# Editing a minibinder against a FeoA-like protein

The target is a bacterial ferrous iron transporter FeoA-like domain-containing protein.

Target sequence: MMRSIPLAMAEVGEKISIQFVAGGRGLQQRLVSMGLNVGSEIEVIGKGAFGPVLITTGDTRLAIGAGMAEKIMVSPLNP

Starting binder: SEKEIKELAKLHELAVEALELLKKKGKKDLPVKVGGYSIILDKKDGVLIAYEPNPKERKSPEEVKKIVLKIIN

Predicted structure:
Amino acid sequence: MMRSIPLAMAEVGEKISIQFVAGGRGLQQRLVSMGLNVGSEIEVIGKGAFGPVLITTGDTRLAIGAGMAEKIMVSPLNP
Amino acid sequence: SEKEIKELAKLHELAVEALELLKKKGKKDLPVKVGGYSIILDKKDGVLIAYEPNPKERKSPEEVKKIVLKIIN
Repeated sequence: MMRSIPLAMAEVGEKISIQFVAGGRGLQQRLVSMGLNVGSEIEVIGKGAFGPVLITTGDTRLAIGAGMAEKIMVSPLNP
Repeated sequence: SEKEIKELAKLHELAVEALELLKKKGKKDLPVKVGGYSIILDKKDGVLIAYEPNPKERKSPEEVKKIVLKIIN
């Protein structure tokens, strides 16, 4: 089992899966409402100047603020 | 596309400004769908934006911010 890192530390181009949300049920519910669940496979497609992480799930794109990105724990997809 | 990524990053920047106004006014957290974006302004957890894939009309980041600010005010 690979150890998880915060989404904020993931590099542009990385393909990752969401392992857990450290910020509590409220934050997790917000992410679910946007289609991001534990187990979601996502790719980092950019980072903004003041810290948002930009991701894609294939069909949609999200900007995730830096504070949230520090609380979303991810791991590399198995090749 | 690169344009879509830049617009999303710009809108996030503008939405952070809107979140600060929402905090100053003591208003509740704001989820809203406007101009082809789903936007959450969360006083505890920050800004979350989803780019909707097939909107009827996609507004510029500046137009979306104006609408969001009207909702807050």

All structures and changes in binding here are predicted by computer, not measured.

1. With the starting binder as the reference, what comes of tyrosine in place of Leu48 and aspartate in place of Ala50? A large predicted loss, so the reference stands. The original residues, on the binder's third strand, cover a greasy target patch that includes Leu31, Met34, Leu62 and Ile64. The mutant cannot be placed reliably on the target. Extra bulk or a buried charge could be responsible, but the edits are not tested apart.

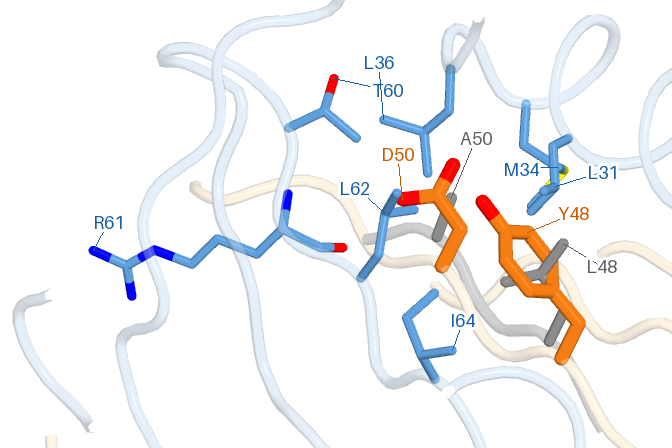
Tyrosine in place of Leu48 and aspartate in place of Ala50, with old side chains gray, new ones orange and target residues, including Met34 and Leu62, blue. Each close-up shows one of several predicted models, with close polar atoms joined by dashes; the text goes by what most predictions agree on, which may be fewer bonds.

2. How does phenylalanine in place of Ile49 fare? The mutant is predicted to bind worse. This third-strand position keeps its backbone hydrogen bond to target Ala63 and now rests against that residue too, but Ile5 and Leu8 on the binder's first helix lose contacts. The ring may nudge that helix aside.

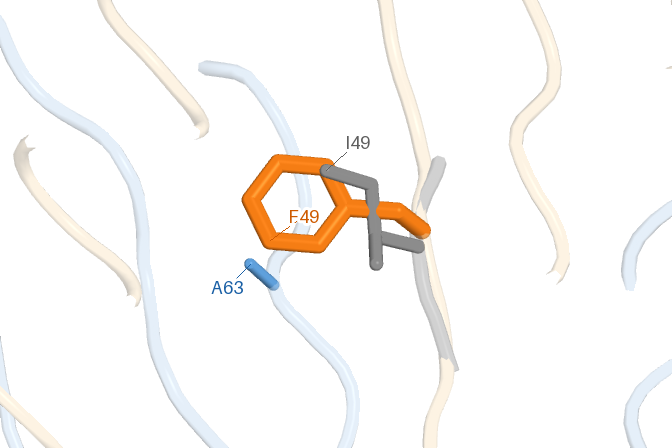
Phenylalanine in place of Ile49, beside target Ala63.

3. What does tyrosine in place of Leu8 do? It is computed to be strongly unfavorable. From the first helix, leucine reaches target Leu54, Arg61, Leu62 and Ala63. Tyrosine keeps only Leu54 and Arg61, and binder Ile5 and His12 also lose contacts, suggesting too little room for a large, polar-tipped ring.

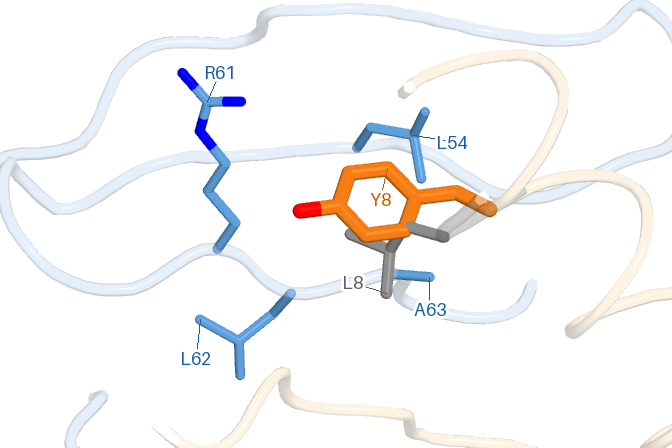
Tyrosine in place of Leu8, with target Leu54, Arg61, Leu62 and Ala63.

4. What about aspartate in place of Pro31 with tryptophan in place of Leu48? This mutant is predicted to bind far worse. Pro31, on the binder's first strand, only grazes target Arg30, whereas Leu48 sits amid the hydrophobic patch. No dependable bound arrangement emerges. As in the first mutant, an oversized residue at 48 is a plausible but unisolated cause.

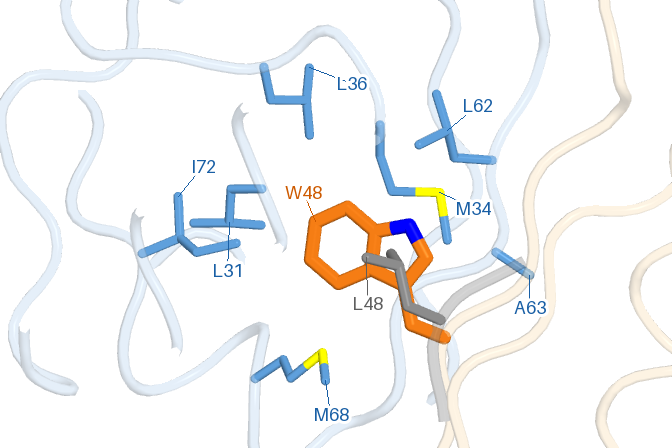
Tryptophan in place of Leu48, near target Leu31, Met34, Leu62 and Met68.

5. How does the binder respond to lysine in place of Ile5 and threonine in place of Ala50? With a predicted loss. On the first helix, lysine keeps the contact with target Ile45, hydrogen-bonds to its backbone and reaches target Leu54. Threonine, however, holds target Leu62 while giving up Met34, and binder Leu48 parts from target Leu31. Poorer strand packing may outweigh the new contacts, though either edit could be at fault.

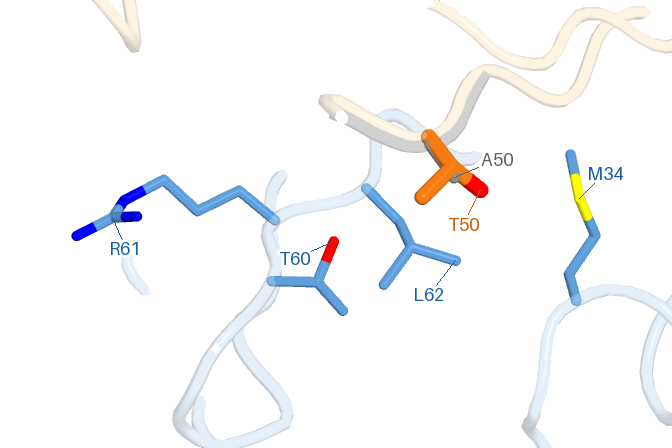
Threonine in place of Ala50, with target Met34, Thr60, Arg61 and Leu62.

6. What follows from methionine in place of Ile39 and asparagine in place of Ile49? The pair is computed to be highly unfavorable. Position 39, on the second strand, loses only a glancing contact with target Met34, and position 49 keeps its backbone bond to target Ala63. The contacts do not explain so large a change.

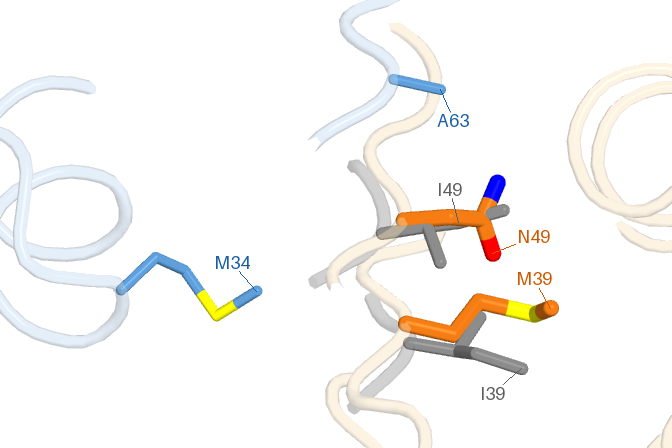
Asparagine in place of Ile49 and methionine in place of Ile39, with target Met34 and Ala63.

7. What is the effect of methionine in place of Asp45 and phenylalanine in place of Gly46? The predicted loss is large. On the binder's third strand, Asp45 lies against target Leu27 and Met68 and forms a salt bridge with Lys71, while binder Gly46 just brushes Met68. The mutant's placement is uncertain. Removing the charge pair or crowding the glycine site could each contribute.

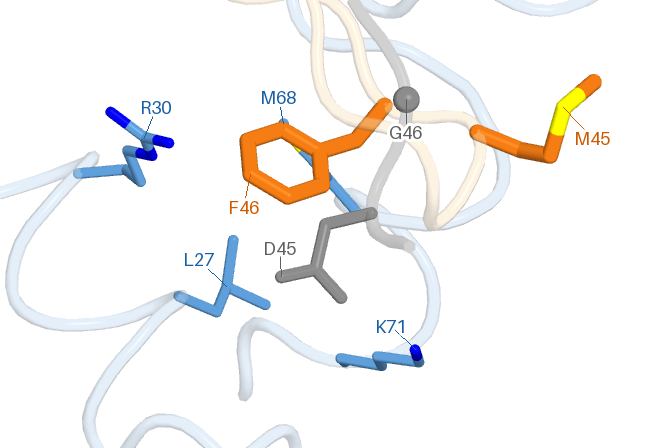
Methionine in place of Asp45 and phenylalanine in place of Gly46, laid onto the reference's pose beside target Leu27, Arg30, Met68 and Lys71.

8. How does tyrosine in place of Asp42 compare with the reference? It is predicted to bind worse. This second-strand position trades a salt bridge with target Arg30 for packing against target Leu27, Arg30 and Met68, and binder Tyr51 loses a backbone hydrogen bond to target Thr60. The charge pair seems worth more than the added surface.

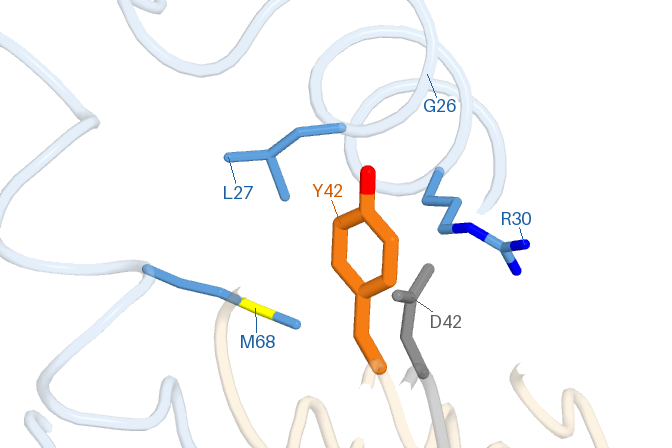
Tyrosine in place of Asp42, near target Leu27, Arg30 and Met68.

9. What happens with aspartate in place of Glu13 and glutamate in place of Ile49? Predicted binding is much worse. First-helix position 13 loses just a faint contact with target Phe50. Position 49 loses its backbone bond to target Ala63, and binder Leu48 and Tyr51 shed contacts too. Glutamate may unsettle the strand pairing, although its effect is not isolated.

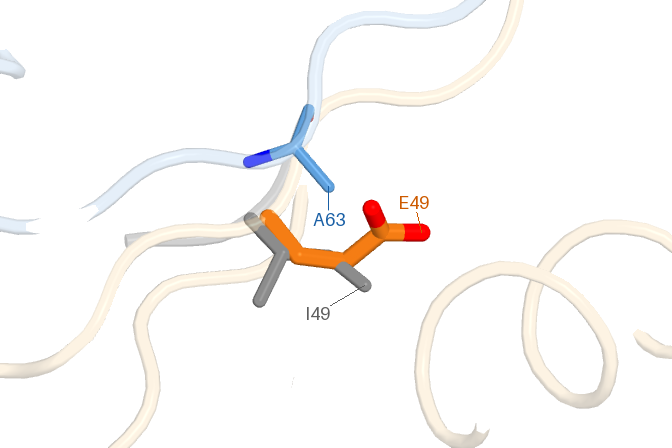
Glutamate in place of Ile49, beside target Ala63.

10. What does proline in place of Asp45 bring? A large predicted loss. The aspartate's salt bridge to target Lys71 is no longer possible, and no trustworthy complex is modelled. Proline also restricts the backbone and lacks an amide hydrogen, so the cost may involve shape as well as charge.

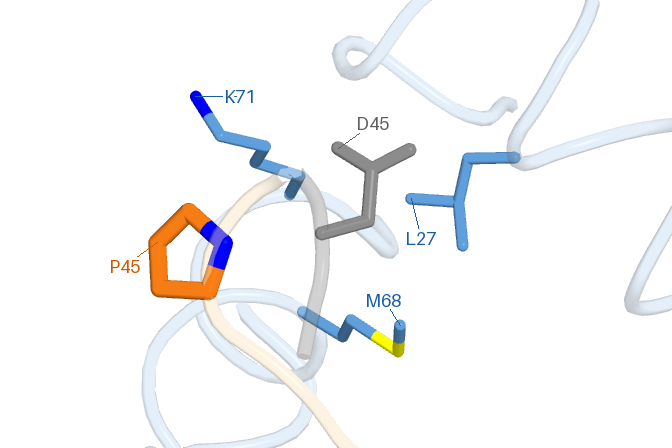
Proline in place of Asp45, with target Leu27, Met68 and Lys71.

11. How does isoleucine in place of Ser38 turn out? The edit is computed to be unfavorable. Either side chain meets target Met34 from the second strand, but in the mutant, binder Leu8 leaves target Leu62 and Ala63, and binder His12 leaves Ala63. Added bulk here may shift how the first helix sits.

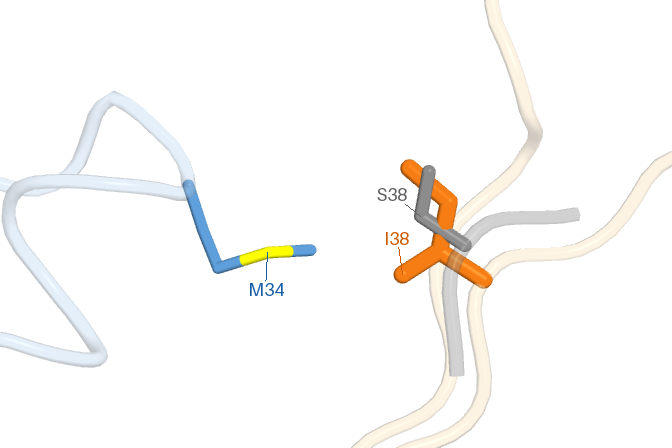
Isoleucine in place of Ser38, beside target Met34.

12. What results from isoleucine in place of Leu48? Predicted binding is about unchanged, and the starting design remains the reference. Isoleucine retains target Met34 and Met68 but drops Arg30, Leu31 and Ile64. An aliphatic side chain of this size apparently suffices, even without all of leucine's contacts.

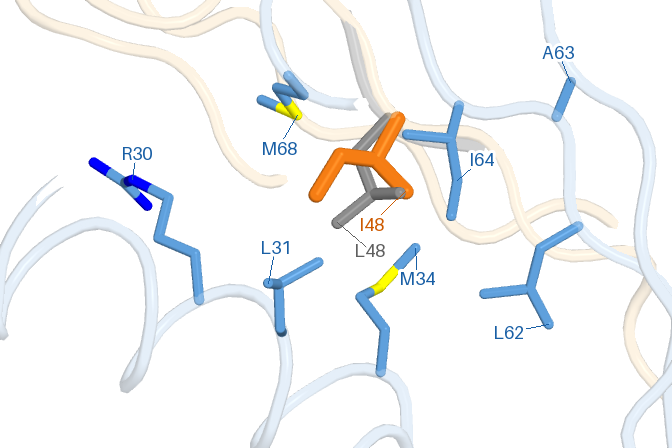
Isoleucine in place of Leu48, near target Arg30, Leu31, Met34, Ile64 and Met68.

13. What about phenylalanine in place of His12 with isoleucine in place of Pro31? The result is a predicted gain, and both edits pass into the new reference. Phenylalanine meets the same target Pro52, Ala63 and Gly65 as histidine, and its nonpolar ring may suit that surface better. Isoleucine settles against target Arg30, which proline only skimmed. Among other shifts, binder Asp45 gains a backbone bond with target Met68, while binder Tyr51 loses its bond to target Thr60. Neither edit can be credited alone.

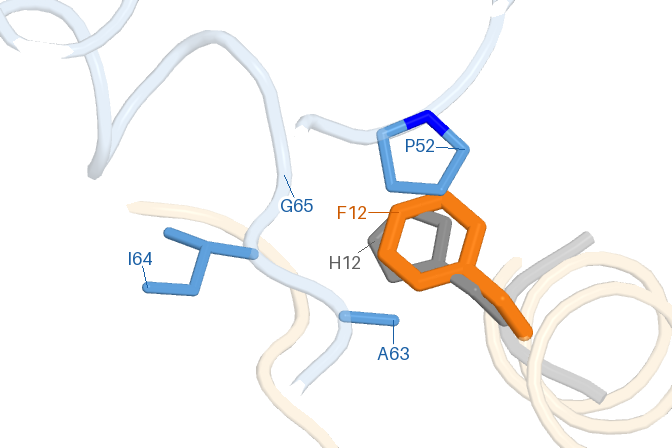
Phenylalanine in place of His12, with target Pro52, Ala63, Ile64 and Gly65.

14. How does isoleucine in place of Leu8 fare against this reference? It is computed to be roughly neutral and is not kept. Isoleucine holds target Leu62 and Ala63 but lets go of Arg61, while binder Asp45 adds packing against target Lys71. Together with the tyrosine result, this suggests that size and nonpolar character matter more here than branching.

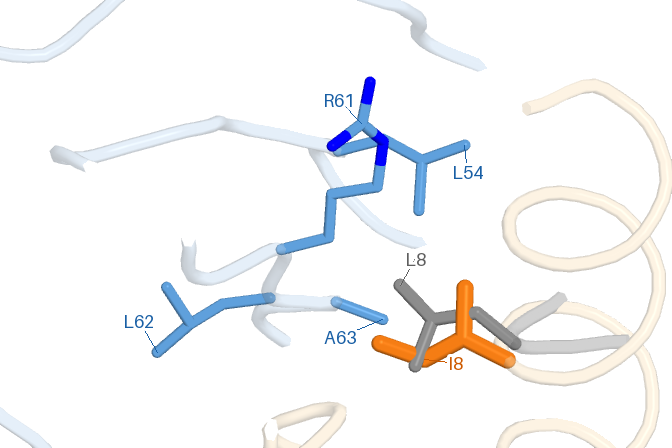
Isoleucine in place of Leu8, with target Leu54, Arg61, Leu62 and Ala63.

15. What does histidine in place of Ile49 do? The mutant is predicted to bind far worse and is set aside. Histidine keeps the backbone bond to target Ala63 and adds packing there, while binder Leu48 loses target Leu62. These modest changes hardly explain the result. Across all the edits at 49, a reasonable inference is that isoleucine's hydrophobic, beta-branched side chain supports the binder's own strand.

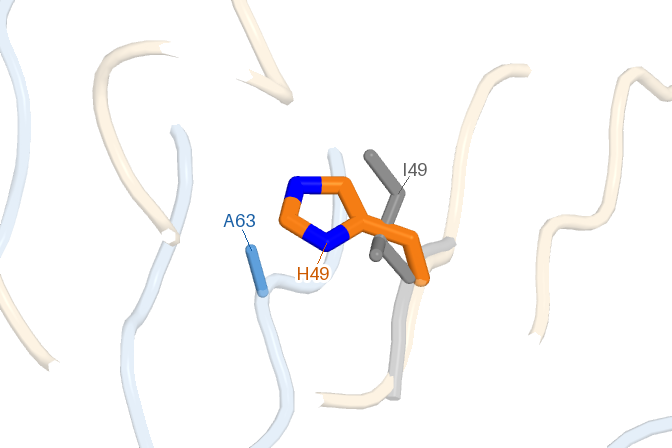
Histidine in place of Ile49, beside target Ala63.

16. What comes of arginine in place of Tyr51? The mutant is predicted to bind better and becomes the reference. Like tyrosine, this third-strand arginine lies against target Arg61 and pairs with its backbone. It also brings two positive charges close together, which would normally be costly, so the contacts leave the predicted gain unexplained.

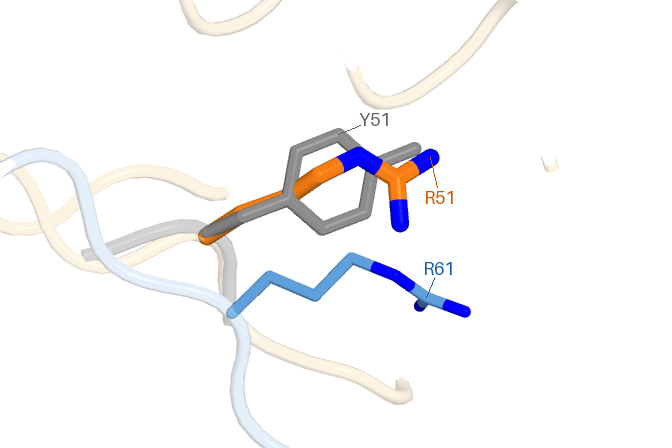
Arginine in place of Tyr51, beside target Arg61.

The best design carries phenylalanine in place of His12, isoleucine in place of Pro31 and arginine in place of Tyr51, and is predicted to bind far better than the start.

Final binder: SEKEIKELAKLFELAVEALELLKKKGKKDLIVKVGGYSIILDKKDGVLIAREPNPKERKSPEEVKKIVLKIIN

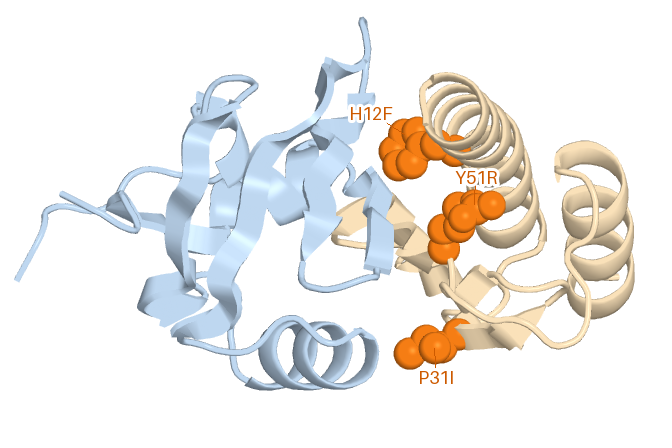
The final complex, with the target pale blue, the binder pale orange and the edited side chains Phe12, Ile31 and Arg51 as orange spheres.

The predictions favor a binder whose third strand pairs its backbone, at positions 45, 47, 49 and 51, with target Met68, Gly65, Ala63 and Arg61. Along that strand they favor leucine or isoleucine at 48 over the hydrophobic patch, isoleucine at 49, arginine over tyrosine at 51 and, less certainly, a small alanine at 50. Binder Asp42 and Asp45 supply negative charges opposite target Arg30 and Lys71. On the binder's first helix, position 8 suits leucine or isoleucine, and Phe12 is favored in combination with Ile31 on the first strand.

The predictions argue against tyrosine at binder position 8 or 42, isoleucine at 38, proline at 45 and rings at 49. On evidence from paired edits only, they also disfavor large aromatics at 46 or 48 and asparagine or glutamate at 49. Extra contact at one position is a poor guide to predicted binding when it costs a salt bridge or loosens packing elsewhere.